A tryptophan on a β-strand marks this site on CyaY, a bacterial iron-sulfur cluster assembly protein. Around it lie aliphatic and polar strand residues, a short helical segment and several charged side chains. The binder is a nanobody (VHH).

Target sequence: MEEKEFRSVADDTLFKLLERLDEIELDDADVELADGVLTVEFEDGKKLIVSRQSAASQLWLAEPGGGWHFDHSDGIWICDKRGTDLIEDLARLITEKTGVHVKLRHDS

Starting nanobody sequence: QVQLVESGGGLVQVGGSLRLSCVVSGSVSDGNEMGWYRQAPGKRREMVADINFIGASIYAGSVKGRFTISRDNAKKTSYLQMNNVKPEDTGVYYCRLLSDDEYWGQGTQVTVSS

The predicted pose of the binder on its target:
């Protein structure tokens, strides 16, 4: 994937995640997107961070337990070590942290 | 106007160390990525290291464990610490800033001598 195309697809992904998280209106988390960095900060100060790493053509998810790297393939982001989907991983982590069931994928 | 000013290049002996710096002047968006690339004569410019705004870094395999990229967001500066340098590290090192646009420094020569 060309770097310009990667940035466009990655930024679109992050923006759509921000929109969906804003629609959910989580009471116990603050969500922010700034120039390729999506941050979900919880009341205890812990964070989930999804960021661009353009040199690798990846989105990176940082969580308190570790960091995971995702490659883009045909409209989805797949972890290069676990084979899991970024959208589902993020939803699971937010659900686990808040106790509120979170669905981040739009019904299409 | 955005400008990248590189410093720290020069001659270094095999096994030695060198520290490159890149200072960004002008207004750039947060969330930018900074990197170091290098080019030897007759070769393609290649990524050496890259660091995103939150400090997550990636390295070329040939330099991993020997080079360290870091950044100081308050000073709008990135650093490349080059340790245990080898002859194949010789080349022109370019600082890169990626935000809405891509910016490059003019390059600084690093020459590794035996």
């Amino acid at each position: 994937m060309e770097e310009k195309e990667f940035r466009s697809v990655a930024d679109d992904t992050l923006f759509k995640l921000l929109e969906r998280l804003d629609e959910i209106e989580l009471d116990d988390a603050d969500v922010e997107l700034a120039d390729g960095v999506l941050t979900v900060e919880f009341e205890d100060g812990k964070k989930l961070i999804v960021s661009r790493q353009s040199a690798a053509s990846q989105l990176w998810l940082a969580e308190p337990g570790g960091g995971w790297h995702f490659d883009h393939s045909d409209g989805i982001w797949i972890c290069d070590k676990r084979g899991t989907d970024l959208i589902e991983d993020l939803a699971r982590l937010i659900t686990e942290k808040t106790g509120v069931h979170v669905k981040l994928r739009h019904d299409s | 106007q955005v400008q990248l000013v590189e410093s720290g290049g020069g001659l270094v002996q095999v096994g030695g160390s060198l520290r490159l710096s890149c200072v960004v002047s002008g207004s750039v968006s947060d969330g930018n990525e900074m990197g170091w690339y290098r080019q030897a004569p007759g070769k393609r410019r290649e990524m050496v290291a890259d660091i995103n705004f939150i400090g997550a870094s990636i390295y070329a395999g040939s330099v991993k464990g020997r080079f360290t990229i870091s950044r100081d967001n308050a000073k709008k500066t990135s650093y490349l610490q080059m340790n245990n340098v080898k002859p194949e590290d010789t080349g022109v090192y370019y600082c890169r800033l990626l935000s809405d646009d891509e910016y490059w420094g003019q390059g600084t020569q690093v020459t590794v001598s035996s």

All structures and effects on binding come from a predictive model's assessment of the interface, not from measurement. Residues are numbered sequentially along each chain, not by an antibody scheme. Each variant is made from and compared with the reference, the best design up to that point.

## Variant 1: position 56

Replacing A with V at position 56, in CDR2, gives a poorer predicted binder. The original alanine rests against target W60 while its backbone hydrogen-bonds to target Q53. The valine variant cannot be placed reliably, so its contacts are unknown, but a branched side chain may crowd this close approach.

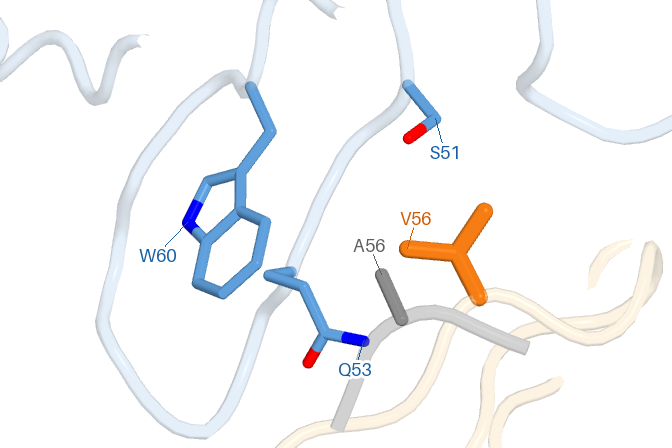
A to V at position 56, with the old side chain gray, the new one orange and target S51, Q53 and W60 blue. In every panel, a dashed line is a polar contact in that particular model; the text counts only contacts that most of the models share.

## Variant 2: position 33

E to T at position 33, in CDR1, is disfavored by the calculation. The glutamate forms salt bridges with target R7 and R52, and lies against target S54, hydrogen-bonding to its side chain and backbone. No dependable complex emerges with threonine, which is uncharged and probably too short to reach these partners.

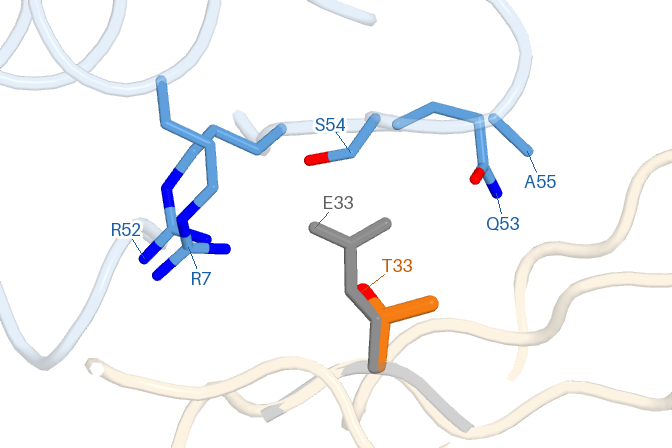
E to T at position 33, overlaid on the reference pose, with target R7, R52 and S54.

## Variant 3: position 50

D to T at position 50, in CDR2, yields a better predicted binder. Both side chains touch target A55, and binder I58 gains contact with target W60. A neutral residue plausibly suits the alanine's methyl group better than a carboxylate, which is costly to withdraw from water. This variant becomes the reference.

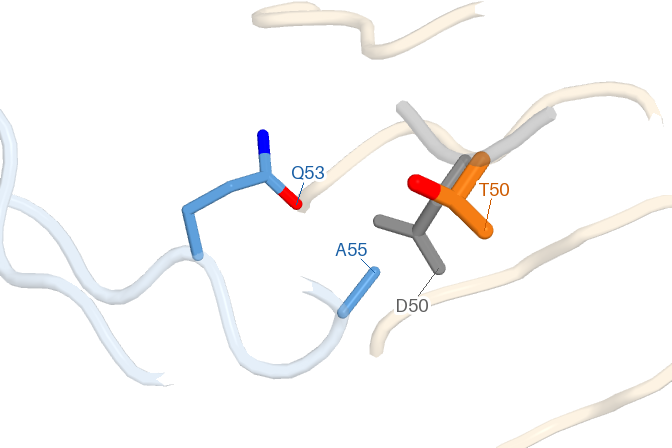
D to T at position 50, beside target Q53 and A55.

## Variant 4: position 33

The calculation strongly disfavors E to H at position 33. Glutamate's links to target R7, R52 and S54 give way to an uncertain binding arrangement. Histidine can form hydrogen bonds, but its ring presumably cannot stand in for a flexible, negatively charged side chain.

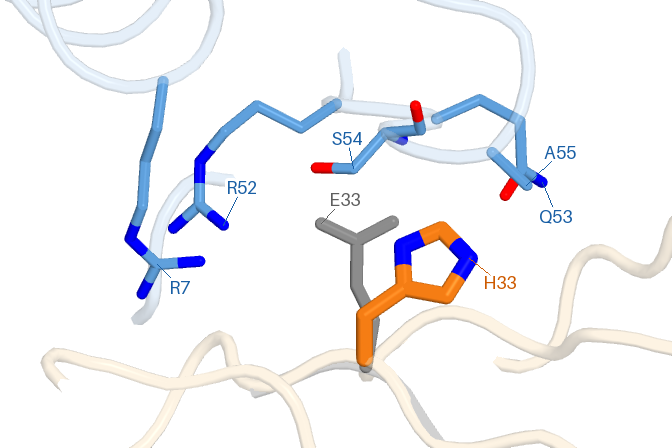
E to H at position 33, overlaid on the reference pose, with target R7, R52 and S54.

## Variant 5: position 56

With A to G at position 56, the nanobody is a far better predicted binder. The residue gives up contact with target W60 but keeps its backbone hydrogen bond to target Q53, and binder I54 now reaches target I49. Together with the valine result, this suggests that small size or backbone freedom lets CDR2 settle against the sheet. The new reference carries T50 and G56.

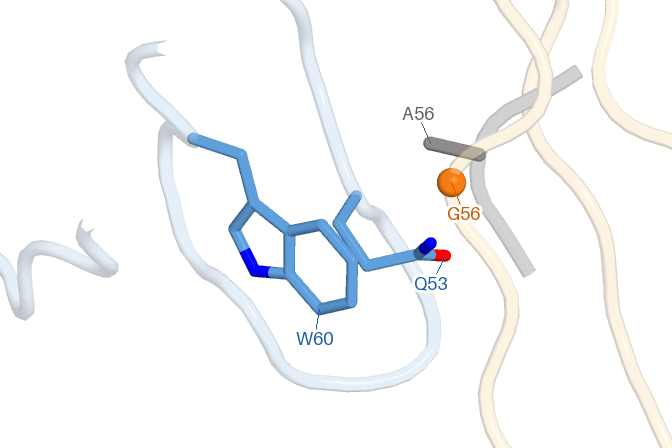
A to G at position 56, beside target Q53 and W60.

## Variant 6: position 99

S to R at position 99, in CDR3, produces a poorer predicted binder. The serine's backbone hydrogen bond to target R7 is exchanged for a salt bridge with target D35. Binder E33 switches from target R7 to R52, and binder I54 gains contact with target W60. Hydrogen bonds are lost between the binder G31 backbone and target R52, and between binder N52 and target S51. The new charge pair apparently does not repay this disturbance.

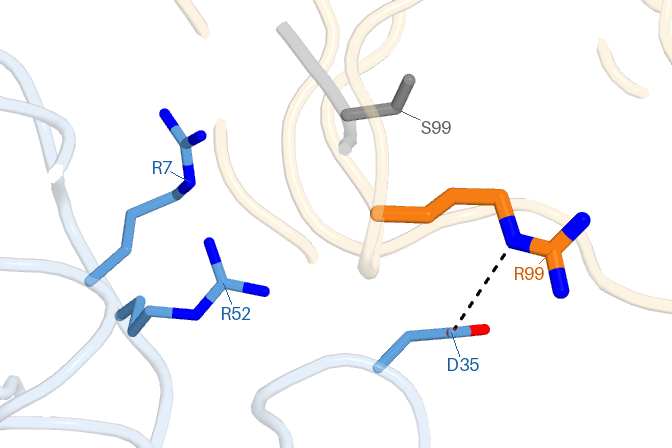
S to R at position 99, with target R7, D35 and R52.

## Variant 7: position 98

L to G at position 98, in CDR3, is heavily disfavored by the calculation. Leucine lies against target E3 and R7, whereas glycine only grazes R7. Binder E33 also loses its salt bridge to that arginine. The lost packing, perhaps with a looser loop, seems to outweigh relief of the repulsion between binder E102 and target E3.

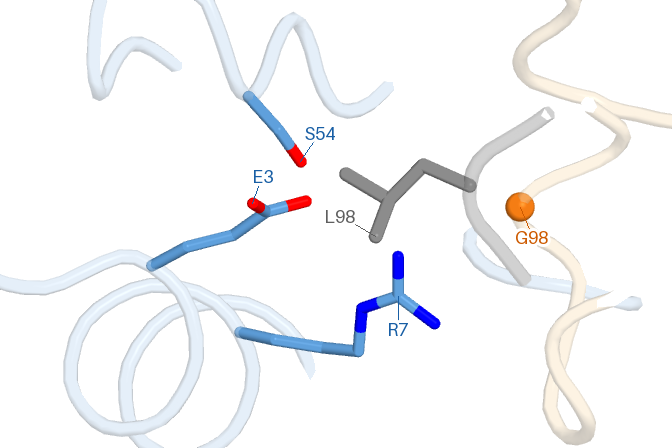
L to G at position 98, with target E3, R7 and S54.

## Variant 8: position 54

I to L at position 54, in CDR2, makes a much poorer predicted binder. Isoleucine covers target V37, I49 and S51, while leucine trades V37 for target A62. Binder N52 gains contact with target Q53 but loses its hydrogen bond to target S51, and the bond from binder G31 to target R52 also disappears. Because the two side chains are isomers, shape is the likely cause.

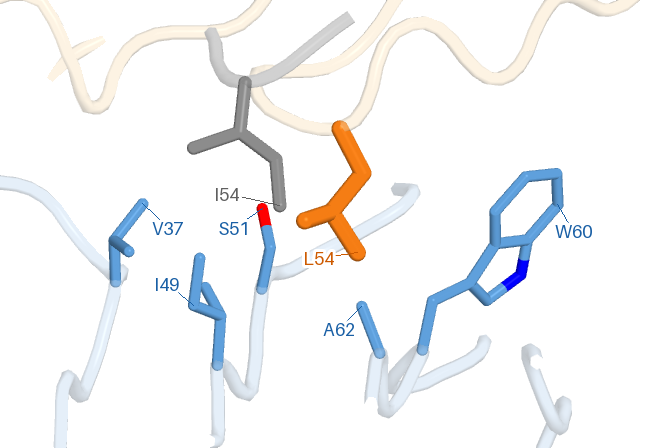
I to L at position 54, with target V37, I49, S51 and A62.

## Variant 9: position 54

The calculation disfavors I to S at position 54. Serine still touches target V37 and forms a hydrogen bond with target S51, but loses target I49. The polar contact appears not to compensate for the reduced hydrophobic packing. The penalty is milder than with leucine, possibly because neighboring hydrogen bonds survive.

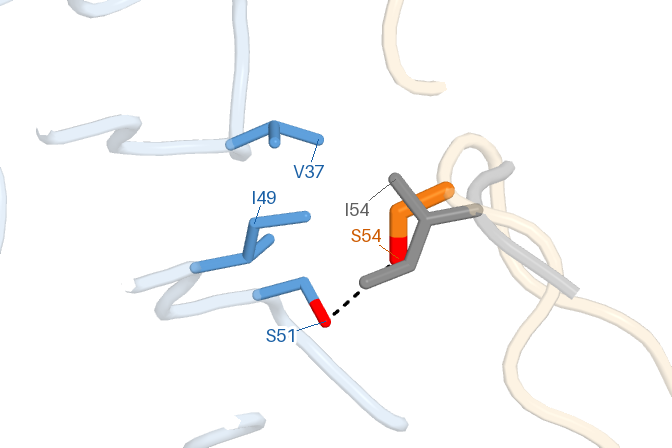
I to S at position 54, with target V37, I49 and S51.

## Variant 10: position 52

N to S at position 52, in CDR2, results in a far poorer predicted binder. Asparagine hydrogen-bonds to target S51 and to the backbone of target R52. With serine, the model finds no convincing placement, perhaps because a short hydroxyl side chain cannot span the partners that the amide joins.

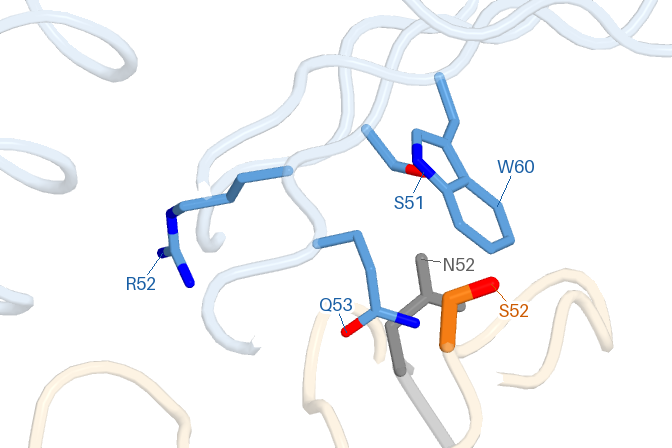
N to S at position 52, with target S51, R52, Q53 and W60.

## Variant 11: position 31

G to Q at position 31, in CDR1, is strongly disfavored by the calculation. The glycine backbone hydrogen-bonds to target R52, whereas the glutamine variant has no trustworthy modelled complex. A side chain here may obstruct the approach or alter a loop shape that glycine permits.

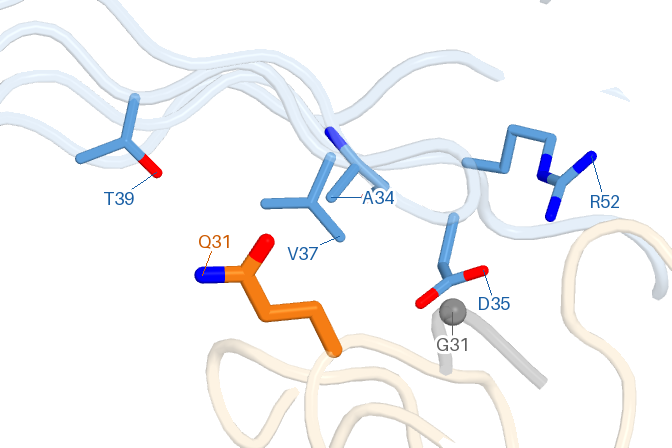
G to Q at position 31, with target A34, D35, V37 and R52.

## Variant 12: position 33

E to Y at position 33 gives a much poorer predicted binder. In the current reference, glutamate pairs with target R7 and hydrogen-bonds to target S54. The tyrosine variant's placement is unresolved, and a bulky neutral ring is probably a poor match for this polar spot.

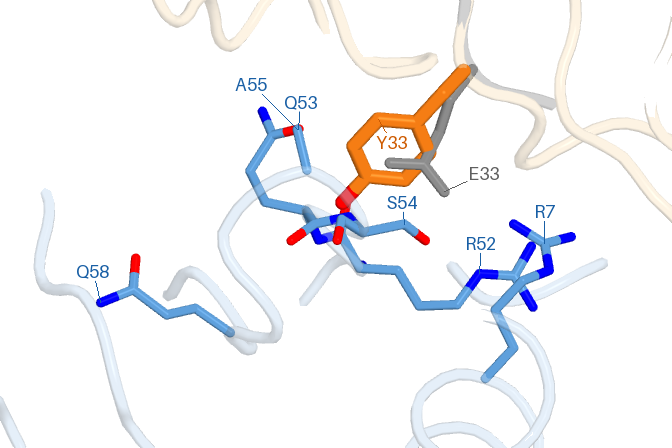
E to Y at position 33, overlaid on the reference pose, with target R7, R52, S54 and Q58.

## Variant 13: position 29

S to N at position 29, in CDR1, is disfavored by the calculation. Serine only brushes target D35, and asparagine makes fuller contact. However, binder E33 shifts from target R7 to R52, and the hydrogen bonds from binder G31 to target R52 and binder N52 to target S51 vanish. As in variant 6, a gain at D35 seems to cost more central interactions.

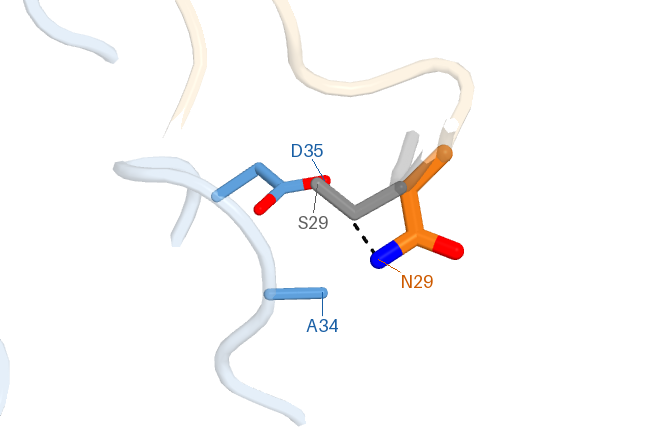
S to N at position 29, with the old binder overlaid on the new pose, beside target A34 and D35.

## Variant 14: position 33

With E to N at position 33, the design is a far poorer predicted binder. No reliable arrangement replaces glutamate's contacts with target R7 and S54. Taken with threonine, histidine and tyrosine, asparagine suggests that hydrogen-bonding ability is insufficient without glutamate's geometry or charge.

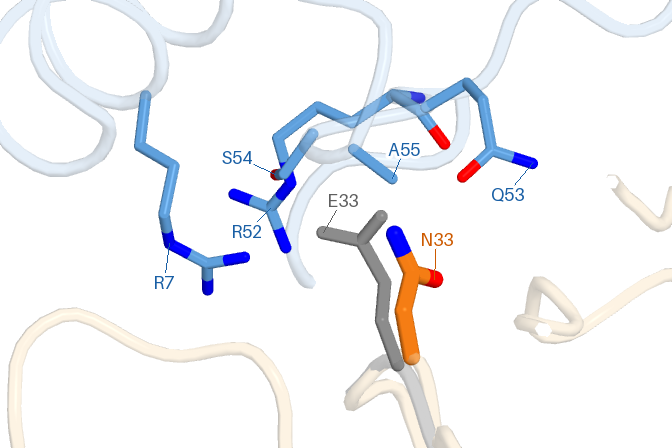
E to N at position 33, overlaid on the reference pose, with target R7, R52 and S54.

## Variant 15: position 31

The calculation sharply disfavors G to N at position 31. Asparagine touches target A34 and D35 and hydrogen-bonds to the A34 backbone, while binder E33 adds a salt bridge to target R52. Glycine's backbone bond to R52 is lost. These contacts alone do not explain so large a penalty, though the glutamine result also points to a need for glycine.

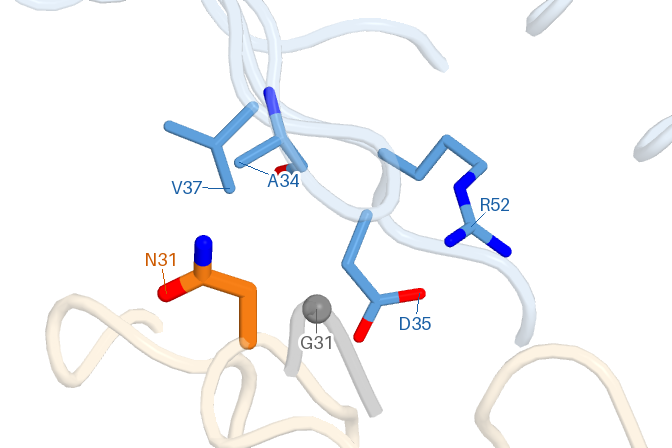
G to N at position 31, with target A34, D35, V37 and R52.

## Variant 16: position 50

T to W at position 50 is favored by the calculation. Tryptophan retains contact with target A55 and adds a hydrogen bond to target Q53. Target R7 leaves binder E33 and L98 to pair with binder D100, and binder E102 no longer sits near the like-charged target E3. The indole plausibly helps by combining a nonpolar surface with a hydrogen-bond donor, although the rearranged charges may contribute. This replacement is kept.

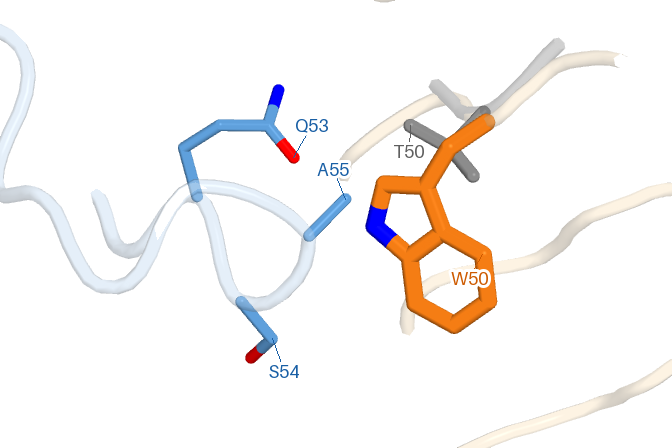
T to W at position 50, with target Q53, S54 and A55.

## The resulting design

The best design is variant 16, a far better predicted binder than the starting nanobody, with a confidently modelled interface. It differs from the start by D to W at position 50 and A to G at position 56.

Final nanobody sequence: QVQLVESGGGLVQVGGSLRLSCVVSGSVSDGNEMGWYRQAPGKRREMVAWINFIGGSIYAGSVKGRFTISRDNAKKTSYLQMNNVKPEDTGVYYCRLLSDDEYWGQGTQVTVSS

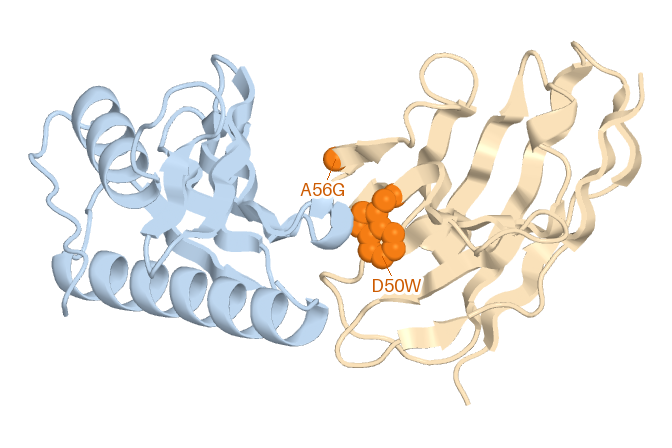
The final complex, with the target pale blue, the binder pale orange and the side chains that differ from the start as orange spheres.

The predictions favor a binder whose CDR2 fits closely against the target's strands and the adjoining short helix. Position 50 prefers a neutral residue beside target A55, with tryptophan the best of those tried. Binder N52 supplies an amide for target S51 and the R52 backbone, and binder I54 supplies a β-branched hydrophobic group for target V37 and I49. Glycine suits position 56, where the backbone meets target Q53. Binder I58 covers target W60, although this position is not varied.

In CDR1, the predictions favor glycine at position 31 and glutamate at position 33, whose hydrogen bonds to target S54 persist even as its salt bridges come and go. In CDR3, leucine at position 98 provides packing against target E3, while the unvaried binder R96 and D100 pair with target E3 and R7, respectively. The calculation argues against added bulk at binder positions 31 and 56, shortening at 52 and 98, changes of shape at 33 and 54, and new contacts with target D35 that come at the expense of the central hydrogen bonds.